Tuning a nanobody against 4a-hydroxytetrahydrobiopterin dehydratase

The target, 4a-hydroxytetrahydrobiopterin dehydratase from a Deltaproteobacteria bacterium: MQKTSDIDAMTTLTVSRDGLTREELAHELQLLGKRWSVVSGELRLELLGTMAKTGMVAAFAGALAEEINHHPRILLEYAGLRLMVHTQDATTVTVMDLVYAARLEQWLRSNTWPEKR

The starting nanobody: QVQLVESGGGLVQAGGSLKVSCAASGRTFSNYAMAWFRQAPGKEREFVSGINSDGSTYYADSVKGRFTISRDNTKNTVSLQMDSLKPEDTAVYYCAAFLSRRVPISDPELALYWGQGTQVTVSS

Here is the predicted structure of the unmutated complex.
């Protein structure tokens, strides 16, 4: 990795813990798709499926959490999976919540739950 | 709903040129910062070049002066023109999208969306 002024300038940009604006959230939630919602300031994923399939989702969700150091709560039940991601001390959805959700959704579409039209 | 698809990779001789492109699906491509990363076998994925939503461009030192990033918000594409290619440029090149001006786009862990990659091979 280079130690250039361009890269140094970009690395000084601090990831904001402030919430997304209402407009940002509405836009990005629409792009995430129908299986995502905002409930009580958290991004929530709902998946229906066998525990074998949702268990694979949970395994990836854990690996992603470690990769970006942002961790959800995951409920694995016989009928499906519910995942909730939020940022401690935030009152609304943050950039890091969104990064987590977008990465998980992209994986879902590519591997296990392709978006149905 | 954002999908990123890279194209344009291939085999080229050292000193040659190649252009890789990334097509984005989705309504608001213009709101994202876009970046190219590359990964050679056995190495970590590294930042190559980025372009913010306002058109500002950034380059790793190893490619500055040889590579040119551009975006076309009408066609929802970002492109990387690679000139004076060297064997050490051999890698899989990945397109990534970031929430503009909220995160450093040189950090691959903060990308919202990734493409699947396109192979660039520079023979000596």
């Amino acid at each position: 990795m280079q130690k250039t002024s361009d890269i140094d300038a970009m690395t000084t940009l601090t990831v904001s813990r402030d919430g997304l604006t209402r407009e940002e959230l509405a836009h990005e939630l629409q792009l995430l798709g129908k299986r995502w919602s905002v409930v009580s300031g958290e991004l929530r994923l709902e998946l229906l499926g066998t525990m074998a399939k949702t268990g694979m989702v949970a395994a990836f969700a854990g690996a992603l959490a470690e990769e970006i150091n942002h961790h959800p709560r995951i409920l694995l039940e016989y009928a499906g999976l519910r995942l909730m991601v939020h940022t401690q001390d935030a009152t609304t959805v943050t950039v890091m919540d969104l990064v987590y959700a977008a990465r998980l959704e992209q994986w879902l579409r590519s591997n296990t739950w392709p978006e149905k039209r | 709903q954002v999908q990123l698809v890279e194209s344009g990779g291939g085999l080229v001789q050292a000193g040659g040129s190649l252009k890789v492109s990334c097509a984005a699906s989705g309504r608001t491509f213009s709101n994202y910062a876009m970046a190219w990363f590359r990964q050679a076998p056995g190495k970590e994925r590294e930042f190559v070049s980025g372009i913010n939503s306002d058109g500002s461009t950034y380059y790793a030192d190893s490619v500055k002066g040889r590579f040119t990033i551009s975006r076309d918000n009408t066609k929802n594409t970002v492109s990387l023109q690679m000139d004076s290619l060297k064997p050490e440029d051999t890698a899989v090149y990945y397109c990534a999208a970031f929430l503009s001006r909220r995160v450093p786009i040189s950090d691959p862990e903060l990308a919202l969306y990734w493409g699947q990659g396109t192979q660039v091979t520079v023979s000596s």

The site is largely helical, with adjoining loops. The nanobody's CDR3 lies against the target helix carrying V95, L98, V99 and A102, CDR1 meets the target's H27 and E28, and CDR2 and nearby framework reach its D6, I7 and M10. Residues are numbered sequentially along each chain, not by an antibody scheme.

Every structure and binding effect here is computed, not measured. Each mutant makes one swap in the best design so far and is compared with that design.

What does V103L do in CDR3? Prediction: it is very damaging. The binder's V103 only brushes the target's L13, V15 and V95, yet with leucine the complex cannot be modelled reliably. Those light contacts do not explain so large an effect.

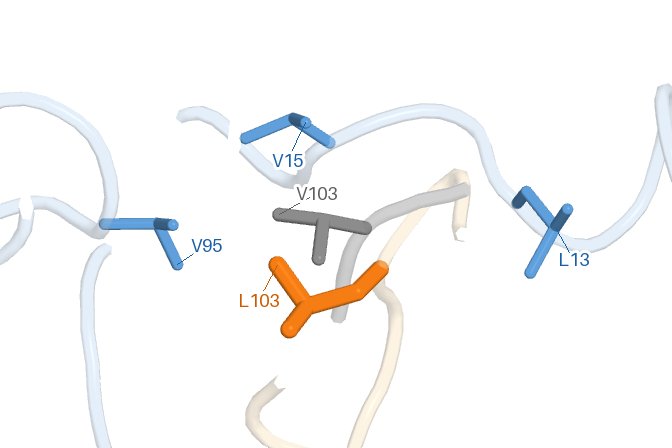
V103L beside the target's L13, V15 and V95, with the old side chain in gray, the new one in orange and target residues in blue. Only one of the repeated predictions is pictured each time, with dashes for its possible hydrogen bonds; some don't hold up in repeat predictions, and the text doesn't count them.

How does P108T, in the same loop, fare? Prediction: it scores far below the starting design. The binder's P108 merely grazes the target's R103, and the threonine mutant has no dependable docked position. Proline restricts the backbone, so its job may be to hold CDR3 in shape.

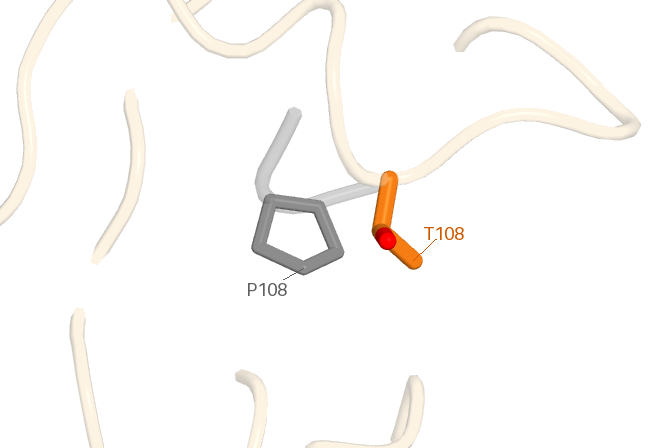
P108T, with no target residue close enough to draw.

What about reversing a CDR3 charge with E109K? Prediction: the modelled interface improves. The binder's glutamate rests against the target's E67, putting like charges together. Lysine makes only glancing contact with the target's E67, I68, V99 and R103, so the gain probably comes from a better charge match. E109K joins the best design so far.

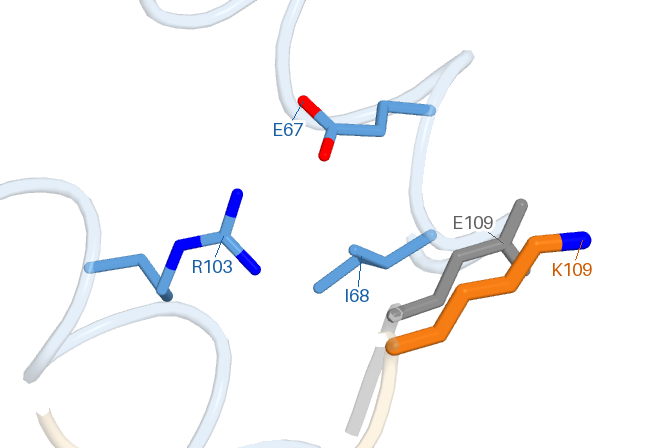
E109K with the target's E67, I68 and R103.

Does L110M in CDR3 make a difference? Prediction: it is tolerated, with no real gain. Leucine sits against the target's V15 and M96, while methionine keeps only M96. The binder's R102 also loses a backbone hydrogen bond to the target's S16, and its V103 slips off V15. Either hydrophobic side chain seems to serve, and leucine stays.

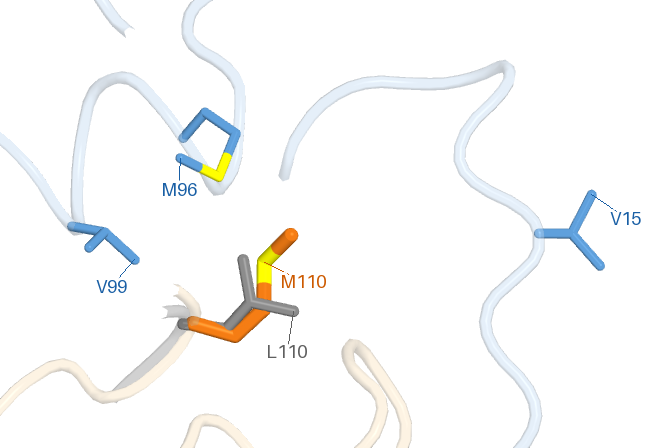
L110M with the target's V15, M96 and V99.

What happens when CDR3 gains an aromatic ring through L99F? Prediction: the swap is harmful. The binder's leucine nestles against the target's V95 and L98, and phenylalanine adds contact with its E28 and V99. However, the binder's T28 loses its hydrogen bond to the target's H27, and the binder's L112 leaves L98. The ring may win its contacts by displacing its neighbours.

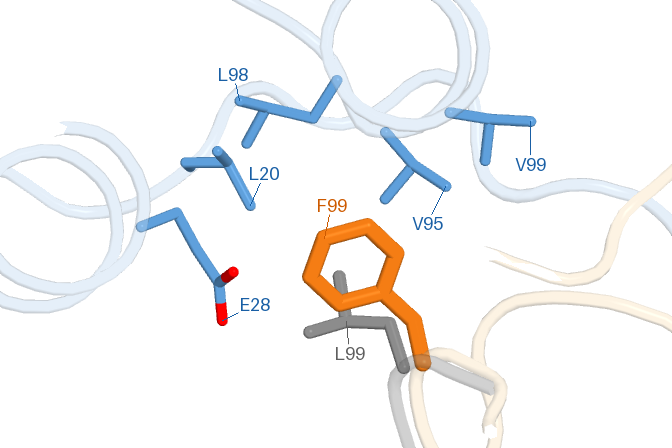
L99F with the target's L20, E28, V95, L98 and V99.

How about L112M, near the end of CDR3? Prediction: it is harmless, scoring about level with the best design so far. Methionine covers the same target residues as leucine, L98, V99 and A102, though the binder's Y32 stops leaning on the target's E28. A flexible chain of similar size appears to suit this hydrophobic patch equally well. Leucine is kept.

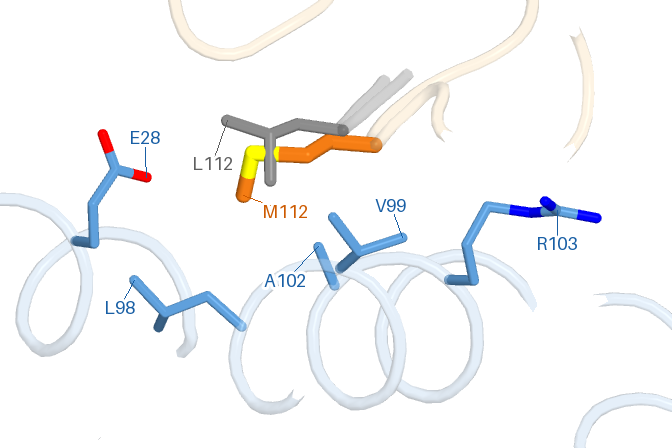
L112M with the target's E28, L98, V99, A102 and R103.

And L112W at the same position? Prediction: the modelled interface deteriorates sharply. Leucine's fit against the target's L98, V99 and A102 gives way to a complex with no trustworthy arrangement. Since methionine is accepted, the likely problem is tryptophan's rigid bulk.

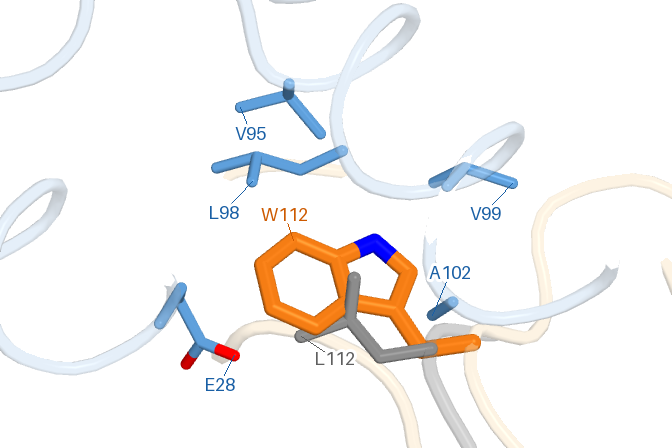
L112W with the target's E28, V95, L98, V99 and A102.

What follows from removing a CDR3 side chain with R102G? Prediction: it scores below the best design so far. The binder's arginine forms a salt bridge with the target's E24, hydrogen-bonds to S16 and the backbone of G19, and lies against V95. Glycine only skims the target's T14, V15 and S16, and the binder's V103 loses its hold on V15. The binder's R101 picks up the bridge to E24, which apparently does not make up the loss.

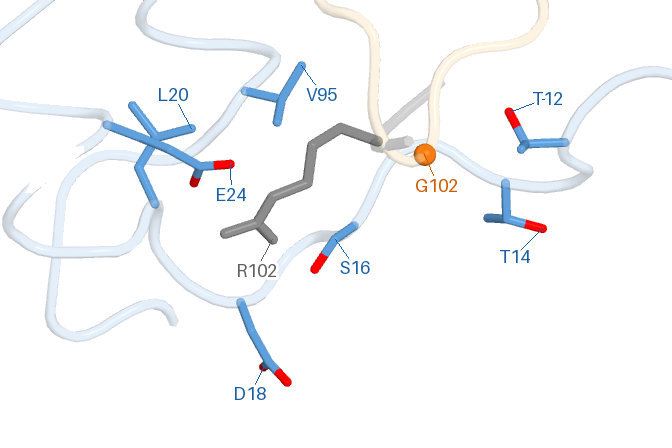
R102G with target residues including S16, D18, E24 and V95.

What does R102L do instead? Prediction: it is damaging. Leucine touches the target's G19 and V95 but makes none of arginine's hydrogen bonds or its salt bridge. Together with the glycine mutant, this suggests that the position needs polar, charged chemistry as well as bulk. Arginine stays.

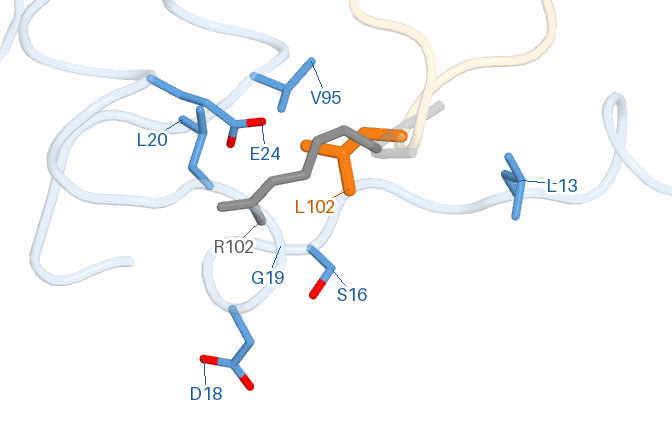
R102L with target residues including S16, G19, E24 and V95.

Back at CDR3 position 109, how does K109F compare? Prediction: the modelled interface deteriorates. Phenylalanine settles against the target's E67, which lysine only brushes, but it offers that acid no opposite charge. Lysine's advantage over both glutamate and phenylalanine suggests that charge matters more here than close contact.

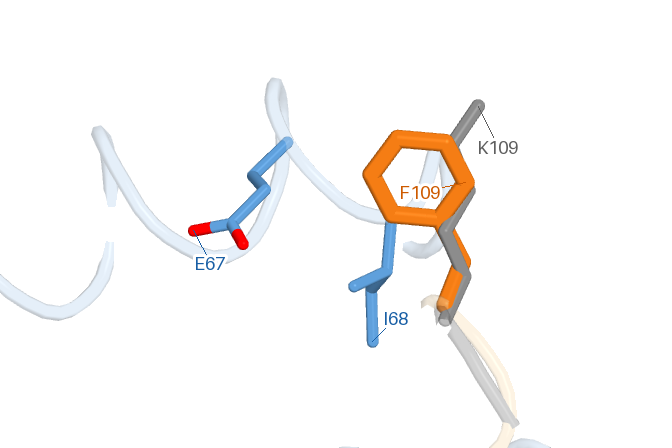
K109F with the target's E67 and I68.

What is the effect of A111E in CDR3? Prediction: it is severely harmful. The binder's alanine lies just within reach of the target's V99 and R103, and with glutamate no convincing complex emerges. The contacts cannot settle why, but a long, charged side chain may be hard to accommodate beside the hydrophobic V99.

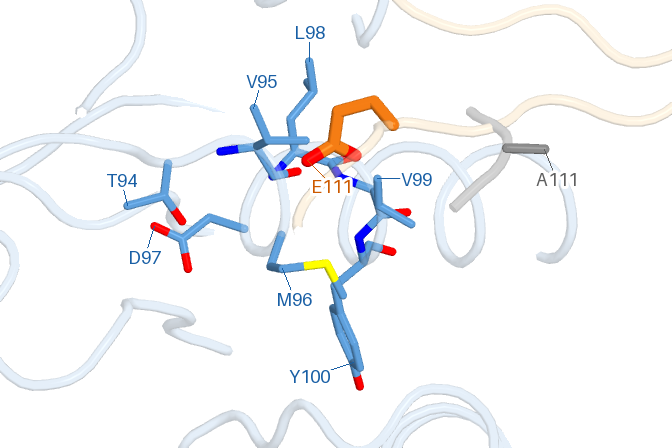
A111E laid onto the earlier design's pose, with the target's T94 through Y100.

Turning to CDR1, what does Y32A do? Prediction: it scores below the best design so far. Tyrosine hydrogen-bonds to the target's E28 and rests against it, while alanine makes no lasting contact. The binder's R27 gains a salt bridge to E28 and touches the target's L31, but the binder's T28 lets go of H27 and its Q1 loses a backbone hydrogen bond to L31. Position 32 seems to help anchor this edge of the interface.

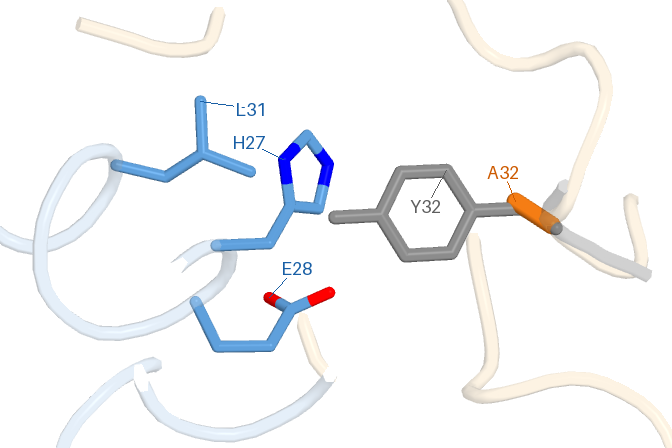
Y32A with the target's H27, E28 and L31.

How does CDR3 take R101V? Prediction: the swap is harmful. The binder's R101 only grazes the target's L13, and valine has no consistent contact at all. The neighbouring R102 loses a hydrogen bond to the target's S16, so the cost may be indirect, through loop shape or lost positive charge.

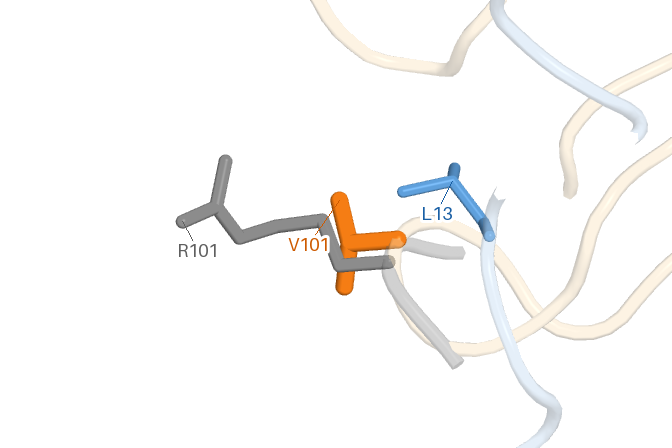
R101V with the target's L13.

What about A111V, again in CDR3? Prediction: it is tolerated and changes little. Valine makes the same faint contacts as alanine with the target's V99 and R103. A little extra bulk appears acceptable, which points to charge or length as glutamate's problem. Alanine is retained.

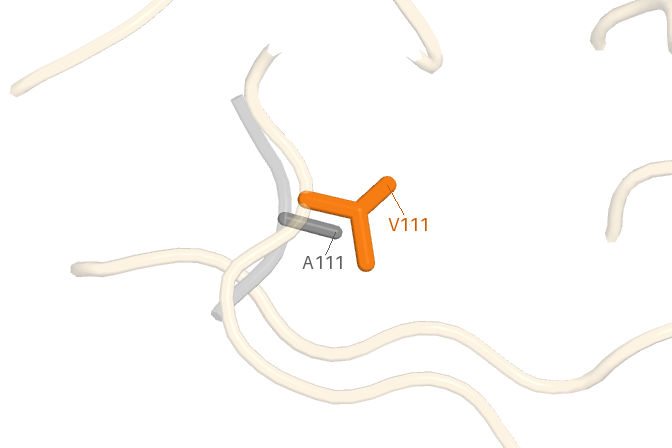
A111V, with no target residue near enough to draw.

What does Y32R bring to CDR1? Prediction: it is advantageous. Arginine replaces tyrosine's hydrogen bond and packing against the target's E28 with a salt bridge, and the nanobody shifts on the target. The binder's R101 now forms salt bridges with the target's D18 and E24 and a hydrogen bond to the backbone of G19. In exchange, the binder's F47 and Y58 leave the target's M10, and its R102 loses the backbone bond to S16. The gain plausibly reflects this whole rearrangement as well as the bridge to E28. Y32R is carried forward alongside E109K.

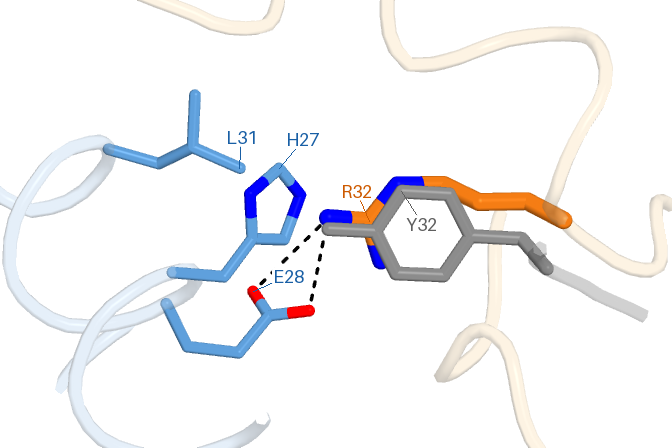
Y32R with the target's H27, E28 and L31.

How does S100K in CDR3 turn out? Prediction: it is helpful. Serine hardly reaches the target's E28, whereas the longer lysine lies against the target's H27 and hydrogen-bonds to it. Contact with the target's V15 passes from the binder's V103 to its L110. Extra reach probably helps, as may positive charge near an acidic surface. The swap is kept.

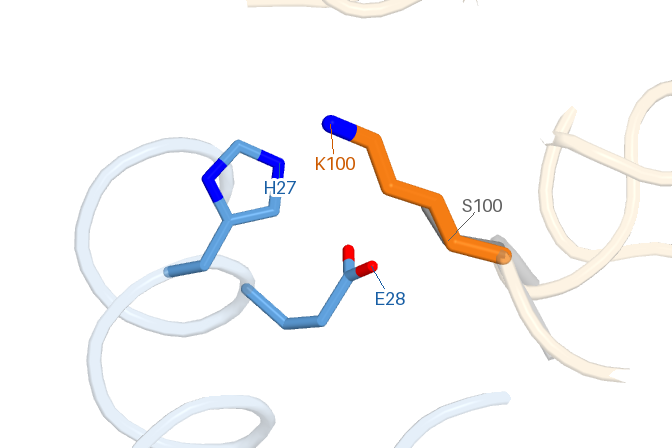
S100K with the target's H27 and E28.

The best design overall is Y32R/S100K/E109K. It is predicted to score far above the starting nanobody, and its interface is modelled with confidence.

Its sequence: QVQLVESGGGLVQAGGSLKVSCAASGRTFSNRAMAWFRQAPGKEREFVSGINSDGSTYYADSVKGRFTISRDNTKNTVSLQMDSLKPEDTAVYYCAAFLKRRVPISDPKLALYWGQGTQVTVSS

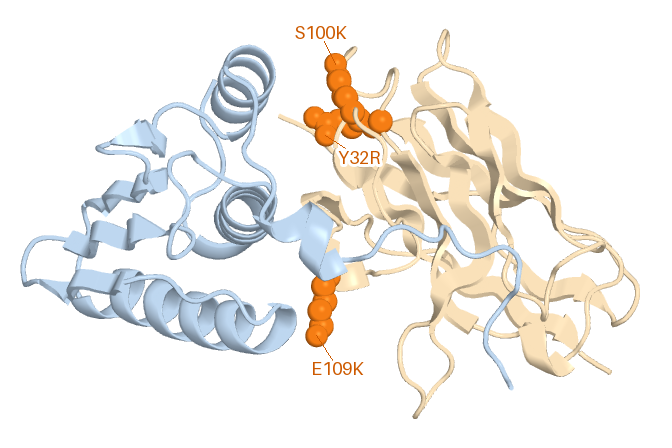
The whole final complex, with the target in pale blue, the binder in pale orange and the side chains that differ from the start as orange spheres.

So what does this target want from a binder? The predictions favor long, positively charged side chains around its acidic residues. In the final model, the binder's R32 pairs with the target's E28, and R101 with D18 and E24. The binder's R102, having changed partners, pairs with the target's D8, while K100 hydrogen-bonds to the target's H27. Binder position 109, which ends up against the target's I68, does best as lysine.

For the hydrophobic parts of the site, the predictions favor medium-sized, non-aromatic side chains. The binder's L99 covers the target's V95, L110 meets V15, and L112 lies on L98, V99 and A102, with methionine an acceptable substitute at 110 or 112. Beside them, the binder's Y113 and W114 contact the target's A102, R103 and Q106, though neither is varied here.

The predictions argue against aromatic swaps at binder positions 99, 109 and 112, glutamate at 109 or 111, alanine at 32, and giving up either CDR3 arginine. They also favor keeping the binder's V103 and P108: a residue that scarcely touches the target can still be costly to change.